The target was a UspA domain-containing protein from unclassified Paenibacillus, and the binder was a minibinder of 84 residues. Every complex described here was a computed model, and each mutant was judged by how its modelled interface scored; nothing was measured, so whether any of these designs binds is unknown.

Target sequence: MSFYSKILVAHDGSELAEKALKTAMKLAGVDKRIELHILHVLKPLPLLDFLEAGEESVKVLRRERAELMMNEIKESLDGMGNPIVIKISEGHPEKKIVNYAEHHACDMIIMGSRGLGGIKEFFLGSVSHYVVQHAKVPTFIIK

Starting design: GKKKVIKFVLPDDKEPGEVHELYFKVNGKLYVLELYPDKVYLYSEDGEVLEFEDLNSEVIDKDGNRFRLRKIDDETLELIIEEN

The two are predicted to dock like this:
Amino acid sequence: MSFYSKILVAHDGSELAEKALKTAMKLAGVDKRIELHILHVLKPLPLLDFLEAGEESVKVLRRERAELMMNEIKESLDGMGNPIVIKISEGHPEKKIVNYAEHHACDMIIMGSRGLGGIKEFFLGSVSHYVVQHAKVPTFIIK
Amino acid sequence: GKKKVIKFVLPDDKEPGEVHELYFKVNGKLYVLELYPDKVYLYSEDGEVLEFEDLNSEVIDKDGNRFRLRKIDDETLELIIEEN
């Protein structure tokens, strides 16, 4: 039977990302063989080049905060029994998410979106819009 | 190939206003399932809108692709896609 073998959750620390994680936990909970990959991408901070002062300490603090968040997520998942992979990457989130899914053979991406309103109802934020357009696997959006 | 299965979860009906969307492609065309606790719509990027009668029904788009829903348990469903 064909089933999800690897689910990627893109997690930016937002409330929608936390809902996406909970949804992924429900989906993975049906089969303990499903690998759950949690990816957080640290965005470039172009304004740091302008300031220059304190640049290295800011980068270290951002990395440390991301590591703390991801460790908390890992601990919250310990009881599931599924294989859990935690990853922090640096770069443009939209490209890193799509590339990660492809390189690790994830067969679904789960992430949150931004509800800003639109012509019909809602539209996606820039990251999720890029992902749904470029991913080669289904993308499940939590609103 | 010709047949694809995507498993997904409906929104929690205890969370008012929650909507899930499942984006996927068939023959390069983008589709989205818009998911409510007990109702599912299928949209295509070229503007076709199809409504599933219930959570164990099917629709056929204008290209002849068949999209079938099957309930697995209280929270989990499958979308079964058969390309024309």
């Amino acid at each position: 039977m064909s089933f999800y073998s690897k689910i990627l959750v893109a997690h930016d620390g937002s409330e929608l990302a936390e809902k996406a994680l909970k949804t992924a936990m429900k989906l993975a909970g049906v089969d303990k063989r499903i690998e759950l990959h949690i990816l957080h991408v640290l965005k470039p901070l172009p304004l740091l080049d302008f300031l220059e002062a304190g640049e290295e300490s800011v980068k270290v603090l951002r990395r440390e905060r991301a590591e703390l968040m991801m460790n908390e997520i890992k601990e919250s998942l310990d009881g599931m029994g599924n294989p859990i992979v935690i990853k922090i990457s640096e770069g443009h989130p939209e490209k890193k998410i799509v590339n990660y899914a492809e390189h690790h053979a994830c067969d679904m991406i789960i992430m949150g979106s931004r509800g800003l309103g639109g012509i019909k109802e809602f539209f996606l934020g820039s990251v999720s819009h890029y992902v749904v357009q470029h991913a080669k696997v289904p993308t499940f959006i939590i609103k | 190939g010709k047949k694809k299965v995507i498993k997904f979860v409906l929104p929690d009906d205890k969370e008012p206003g929650e909507v899930h969307e499942l984006y996927f492609k068939v023959n390069g065309k983008l589709y989205v399932l818009e998911l409510y606790p007990d109702k599912v719509y299928l949209y295509s990027e070229d503007g076709e809108v199809l409504e599933f009668e219930d959570l164990n029904s099917e629709v056929i788009d204008k290209d002849g692709n068949r999209f079938r829903l099957r309930k697995i348990d209280d929270e989990t469903l499958e979308l079964i896609i058969e390309e024309n």

In its predicted complex, the starting design laid two neighbouring strands against an edge of the target. Strand 2 of the binder ran beside the target strand holding T139 to K143, and backbone hydrogen bonds joined binder V19 to target K143, E21 to I141 and Y23 to T139. Around this pairing, binder F8, H20, L22 and L35 all packed on target F140, while I6 and F24 packed on P138. Y23 also reached L124, V132 and I141. Two charged side chains contributed: E21 formed a salt bridge with target K143, and K25 hydrogen-bonded to the backbone of Q133. On strand 1, K7 lay against F3 and Y4 of the target and V9 against K26 and L27, on a helix.

The first mutant combined F8H, L22F and E34D. F8 and L22 had both packed on target F140, whereas E34, on strand 3, had no steady contact with the target. The mutant ranked far lower than the parent sequence, which was retained. The model found no reliable placement for it, so the new side chains could not be assigned contacts. F8H put a more polar ring, and L22F a bulkier one, beside F140; either might have disturbed the packing, but the three replacements were not separated.

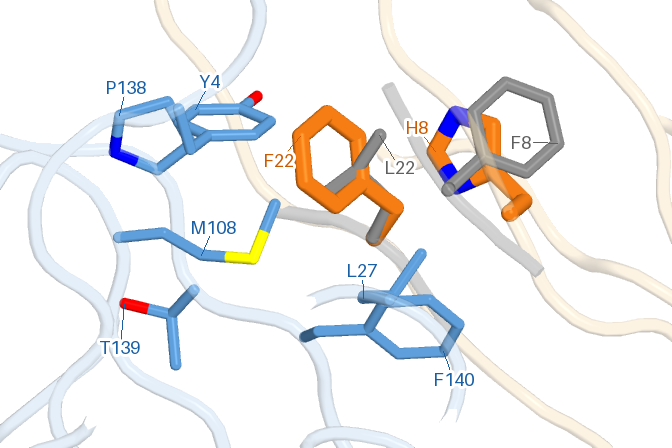
Close-up of F8H and L22F near target residues L27, P138 and F140, with the old side chains in gray, the new ones in orange and the target's residues in blue. Only one of the repeated predictions is pictured each time, with dashes for its possible hydrogen bonds; the discussion ignores those that don't recur across predictions.

The next mutant carried F8G, E75D and T76V. F8 packed on target F140, while E75, in a loop, and T76, on strand 8, made only marginal contact with K26 and L27 respectively. This was a better predicted binder than its parent and became the new parent sequence. G8 kept only slight contact with L27 and F140, but D75 now packed on K26 and formed a salt bridge with it, and V76 packed on V30. Elsewhere, binder K7 moved onto L27 and V30, and E15 paired with K19. The likely gain was opposite charge at K26 and nonpolar contact at V30, though no single replacement could be credited.

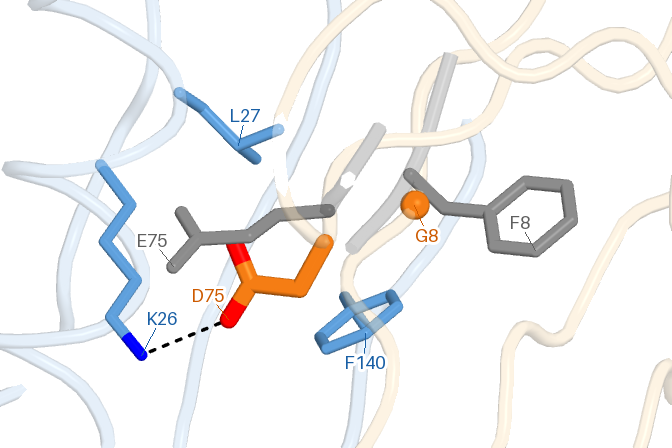
Close-up of F8G and E75D beside target residues K26, L27 and F140.

I6L, H20Y and D75G were then introduced together. In the parent sequence I6 packed on target P138, H20 on F140 and I142, and D75 held its salt bridge with K26. Binding was predicted to weaken greatly, and the parent sequence stayed in place. L6 and Y20 touched the same target residues as their predecessors, but G75 scarcely met K26. The salt bridge was gone, as were the K7 contacts with L27 and V30 and the pairing of E15 with K19. Loss of the acidic side chain opposite K26 was a plausible contributor, with the other two changes not excluded.

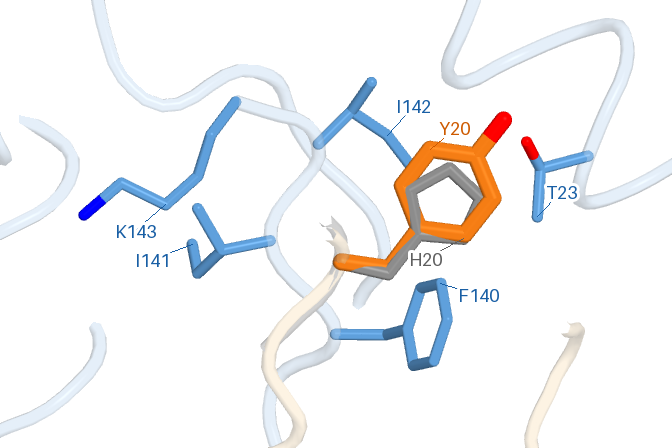
Close-up of H20Y beside target residues F140 and I142.

Another mutant joined L22Q to L69I. L22 packed on target F140; L69, on strand 7, had no steady contact with the target. The modelled interface deteriorated severely, and the replacements were not adopted. No dependable pose emerged, so contacts could not be compared. Q22 placed a polar side chain where a nonpolar one had met the aromatic F140, which may explain the loss, although L69I was changed at the same time.

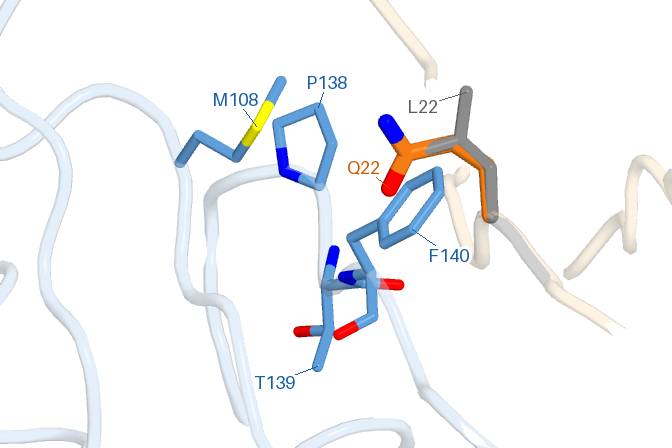
Close-up of L22Q beside target residues P138, T139 and F140.

V9R, E21K and D73A followed. V9 packed on target T23 and L27. E21 combined its backbone hydrogen bond to I141 with packing on K143 and a salt bridge to it, while D73 just grazed V30. The mutant was computed to be strongly unfavorable, leaving the parent sequence unchanged. R9 hydrogen-bonded to T23 and packed on T23 and K26, but no longer on L27. K21 kept the backbone bond yet brought its positive charge close to that of K143, and A73 had no steady contact. Like charges at K143 were a probable penalty, with V9R possibly adding to it by placing another positive charge near K26.

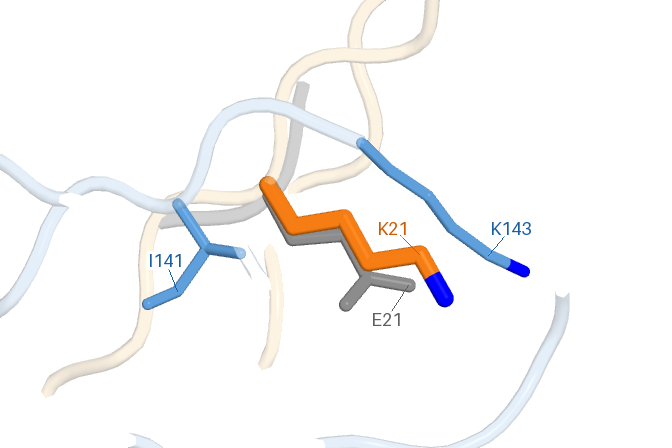
Close-up of E21K beside target residues I141 and K143.

The mutant L22A plus L35F altered two binder residues that both packed on target F140, one on strand 2 and the other on strand 3. It ranked lower than the parent sequence, which was kept. Both new side chains still packed on F140, and E18 and Y43 gained contacts with I142 and I119, while K7 lost V30. The smaller A22 probably offered less nonpolar surface to F140, but the larger F35 could equally have been at fault.

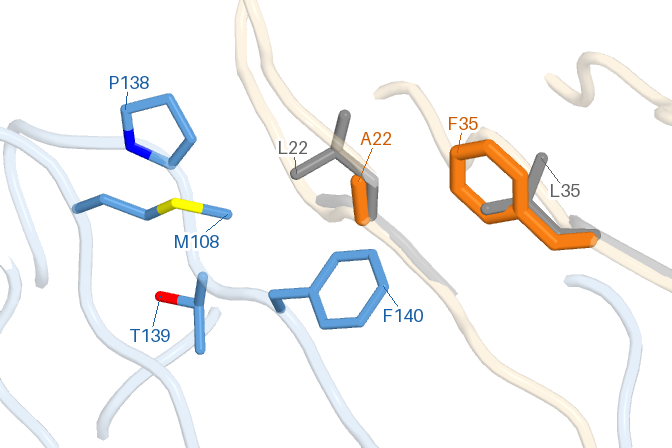
Close-up of L22A and L35F around target residue F140.

In the mutant with V9P, N27K and V76I, V9 had packed on T23 and L27 of the target and V76 on V30, whereas N27, in a loop, had no steady contact. The result was a far poorer predicted binder, and the parent sequence was carried forward. P9 packed on T23, L27 and F140, K27 remained without steady contact, and I76 only brushed L27. K7 shifted from L27 and V30 to F3, and a salt bridge between binder E18 and target K19 disappeared. Reduced nonpolar contact with the helix was consistent with the decline, but the contacts did not show which replacement began it.

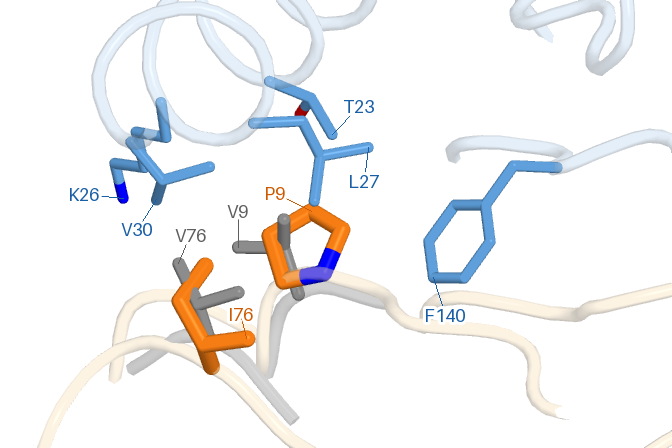
Close-up of V9P and V76I beside target residues T23, L27 and V30.

G17A, E21D and L22R came next. G17, in a loop, made marginal contact with target K143; E21 held its salt bridge with K143 and its backbone bond to I141; and L22 packed on F140. The mutant ranked far lower and was set aside. No trustworthy pose was obtained, so none of the new contacts could be read. L22R exchanged a nonpolar side chain for a charged one at F140, a likely source of trouble, although the set did not isolate it.

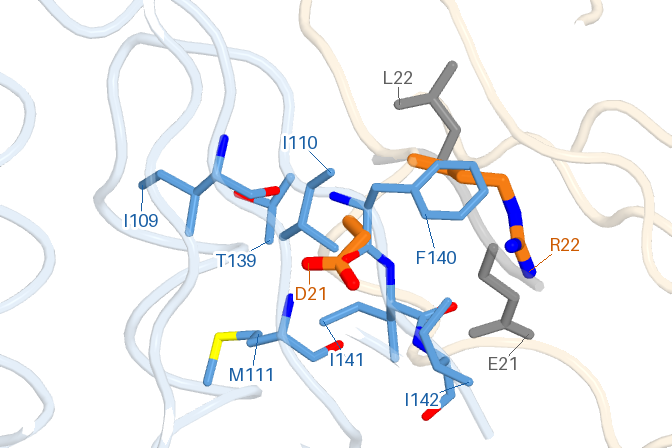
Close-up of E21D and L22R laid onto the pose of the earlier design, with target residues T139, F140 and I141.

Three strand 2 residues were replaced together in V19A, E21Q and L22A. V19 made a backbone hydrogen bond with target K143, E21 bonded to I141 and carried the salt bridge to K143, and L22 packed on F140. Binding was predicted to weaken greatly, so the parent sequence remained. The backbone bonds of residues 19 and 21 persisted, Q21 still packed on K143 and A22 on F140. What vanished was the charge pairing with K143, together with the contact of K7 with V30 and the salt bridge of E18 with K19. A smaller nonpolar side chain at position 22 may have contributed, but the three effects could not be separated.

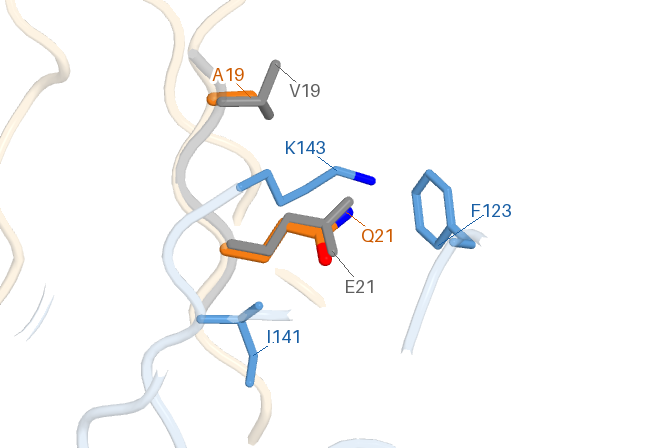
Close-up of V19A and E21Q beside target residues I141 and K143.

G8F and D75E were tested as a pair. G8 barely met target L27 and F140, while D75 packed on K26 and formed a salt bridge with it. The score was essentially unchanged, and the parent sequence was retained. F8 packed on F140, and E75 preserved both the packing and the salt bridge at K26. V76 gained L27 as K7 lost it. The preserved negative charge probably helped keep the balance, while the extra aromatic contact brought no net predicted benefit in this pair.

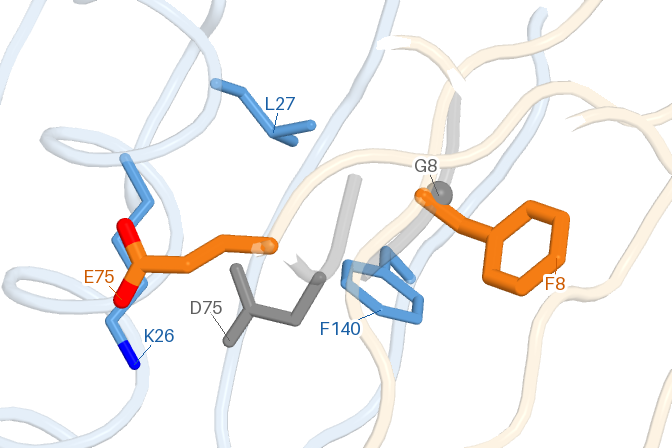
Close-up of G8F and D75E beside target residues K26, L27 and F140.

The mutant E21K, L30A and V76R changed the residue paired with target K143, a strand 3 leucine in marginal contact with V132 and Q133, and the valine packed on V30. It was computed to be far less favorable than the parent sequence, which stayed in use. K21 kept its backbone bond to I141 but sat near the like charge of K143, and A30 had no steady contact. R76 packed on V30 and hydrogen-bonded to the backbone of K26, while K7 lost V30. Charge repulsion at K143 again offered a reasonable explanation, though only as part of a combined change.

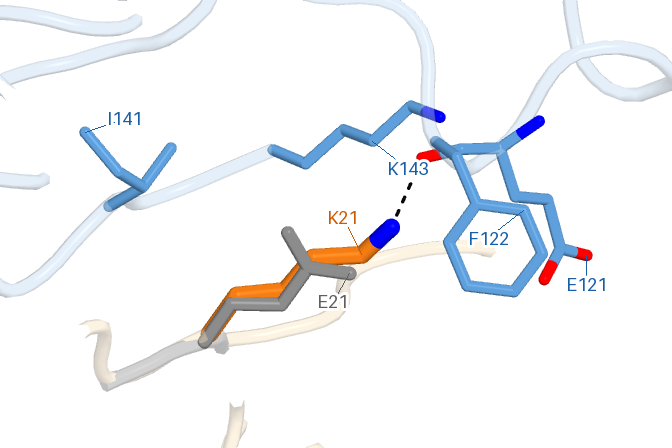
Close-up of E21K beside target residues I141 and K143.

H20Y was then paired with F52L. H20 packed on target F140 and I142; F52, in a loop, had no steady contact with the target. The modelled interface deteriorated markedly, and neither replacement was kept. Y20 packed on the same two residues and L52 remained without steady contact. K7 lost V30 and E15 lost its salt bridge with K19, but these changes did not establish why the mutant fared so badly.

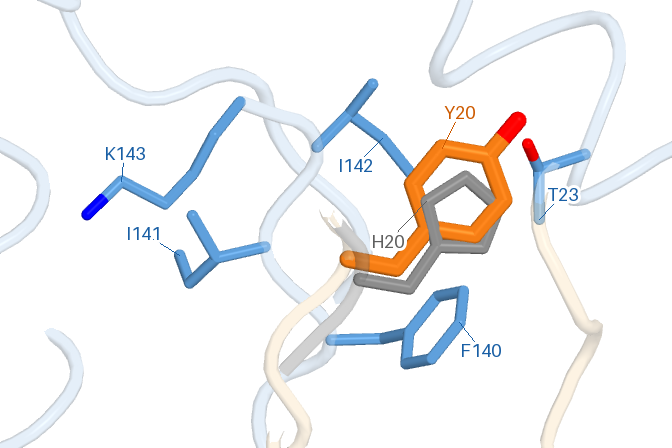
Close-up of H20Y beside target residues F140 and I142.

The mutant E21A plus I60K removed the side chain that had paired with target K143 and changed I60, a strand 6 residue without steady target contact. Its rank was practically level with that of the parent sequence, which was not replaced. A21 retained the backbone bond to I141 but lost both side-chain contacts with K143. Binder E34 formed a salt bridge with K143 instead, and E18 packed on I142, while K7 lost V30. The new acidic partner for K143 may have compensated for the lost one.

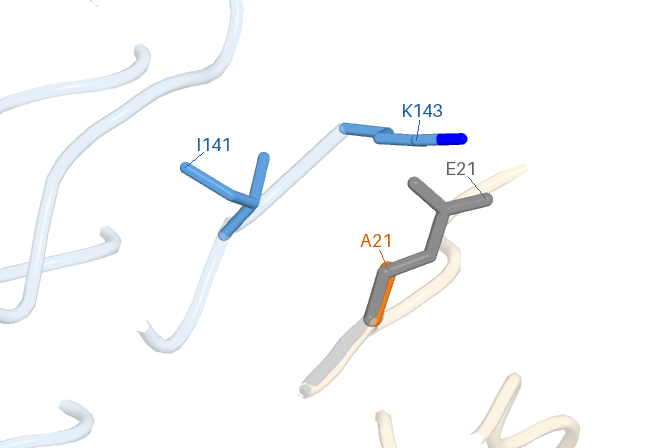
Close-up of E21A beside target residues I141 and K143.

Y36L and D73N formed another pair. Y36, on strand 3, had no steady contact with the target, and D73, in a loop, only grazed V30. This mutant ranked higher than its parent and became the new parent sequence. L36 was still without steady contact and N73 still only grazed V30, while V76 now packed on L27 as well as V30. That added nonpolar contact fitted the improvement, but did not show which replacement produced it.

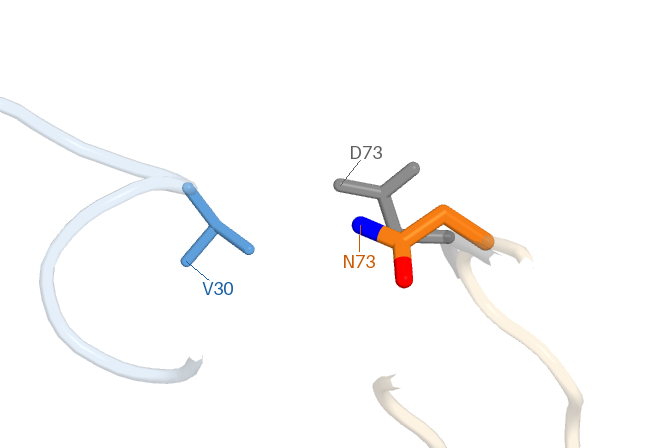
Close-up of D73N beside target residue V30.

K7I, G8M and D75E were next combined. K7 packed on target L27 and V30, G8 barely met L27 and F140, and D75 packed on and paired with K26. The mutant was a poorer predicted binder, and the parent sequence was preserved. I7 packed on F3 and L27 and made a backbone hydrogen bond to Y4, M8 packed on F140, and E75 kept the salt bridge but not the packing on K26. V76 lost L27. Weaker contact along the helix might account for the decline, although the replacements were not tested apart.

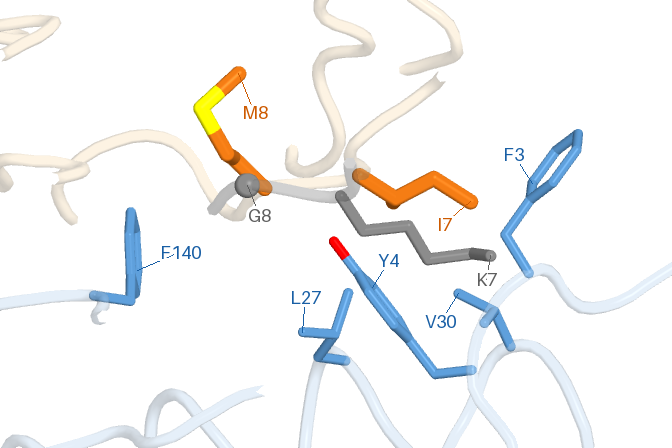
Close-up of K7I and G8M beside target residues F3, L27 and F140.

K3R and K4R altered two strand 1 lysines that had no steady contact with the target. The predicted ranking hardly moved, and the parent sequence was kept. R3 remained without steady contact and R4 only skimmed P138. Since both replacements conserved positive charge and gained little contact, a near-neutral result was unsurprising.

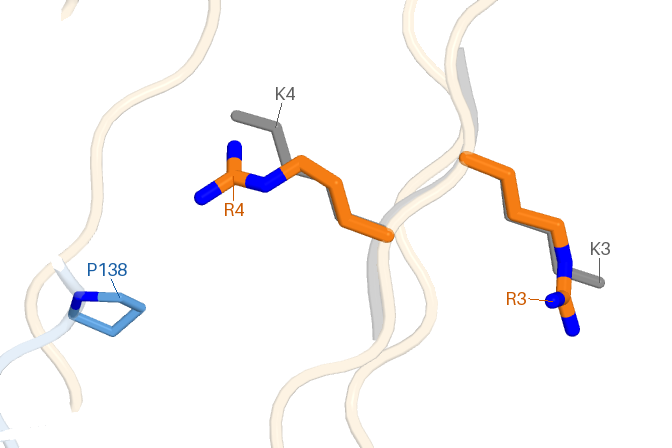
Close-up of K3R and K4R near target residue P138.

K7I returned alongside V9P. K7 packed on target L27 and V30, while V9 packed on T23, K26, L27 and F140. The modelled interface deteriorated, and the parent sequence was left as it was. I7 moved to F140 and P9 kept only K26. V5 gained M108 and P138, and I6 exchanged P138 for L27, but the salt bridge between D75 and K26 was lost. Fewer side-chain contacts at position 9 and the missing charge pair were plausible reasons, with no way to divide the effect.

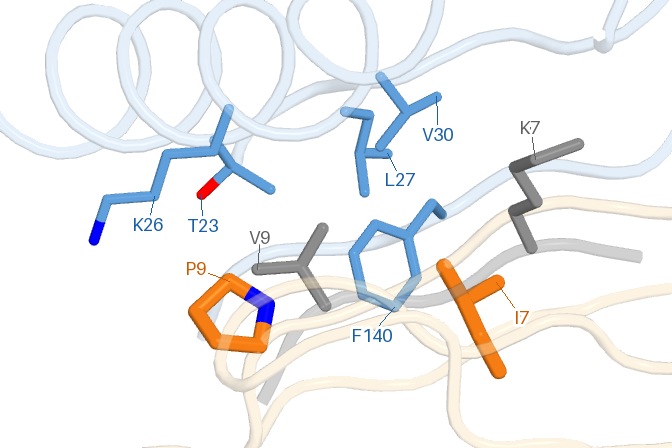
Close-up of K7I and V9P beside target residues K26, L27, V30 and F140.

The best design overall was therefore the parent sequence carrying F8G, Y36L, D73N, E75D and T76V, which ranked far higher than the starting design and had a confidently predicted interface.

Final design: GKKKVIKGVLPDDKEPGEVHELYFKVNGKLYVLELLPDKVYLYSEDGEVLEFEDLNSEVIDKDGNRFRLRKINDDVLELIIEEN

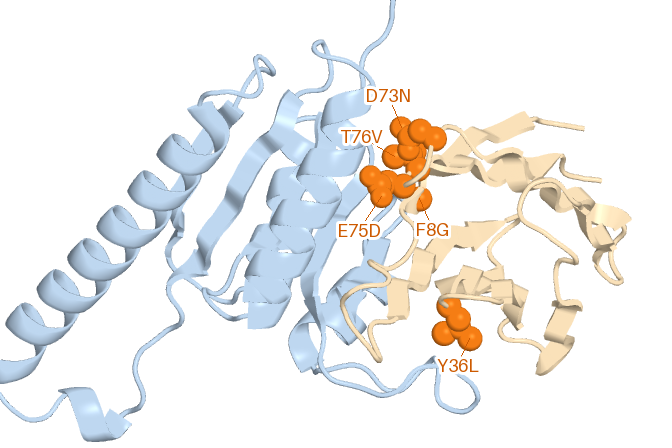
The whole final complex, with the target in pale blue, the binder in pale orange and the side chains that differ from the starting design as orange spheres.

Taken together, the predictions favored a binder strand paired with target residues T139 to K143 and a mostly nonpolar face over F140. Position 22 was best left as leucine: the mutants with phenylalanine, glutamine, arginine or alanine there all ranked lower, though always alongside other replacements. H20 also appeared worth keeping, since both mutants with tyrosine fell far behind, for reasons the contacts did not reveal. At position 21, lysine was best avoided near K143. Glutamate suited that site, yet its salt bridge was not indispensable, because the mutant with alanine held level while E34 paired with K143.

Along the target helix, the predictions favored an acidic residue at position 75 to meet K26, with aspartate and glutamate both able to form the salt bridge. Valine was the favored choice at positions 9 and 76, where it could pack around L27 and V30; arginine at either site, proline at 9 and isoleucine at 76 appeared only in mutants that ranked lower. Lysine at position 7 was likewise preferred over isoleucine, with the same caution about combined changes. Position 8 was more permissive, as glycine and phenylalanine both occurred in well-ranked designs, so filling that space was not clearly an advantage. The safest reading was to preserve the strand pairing, the nonpolar contacts and the opposite charges together, and to avoid polar or charged side chains against F140 and added positive charge beside K143.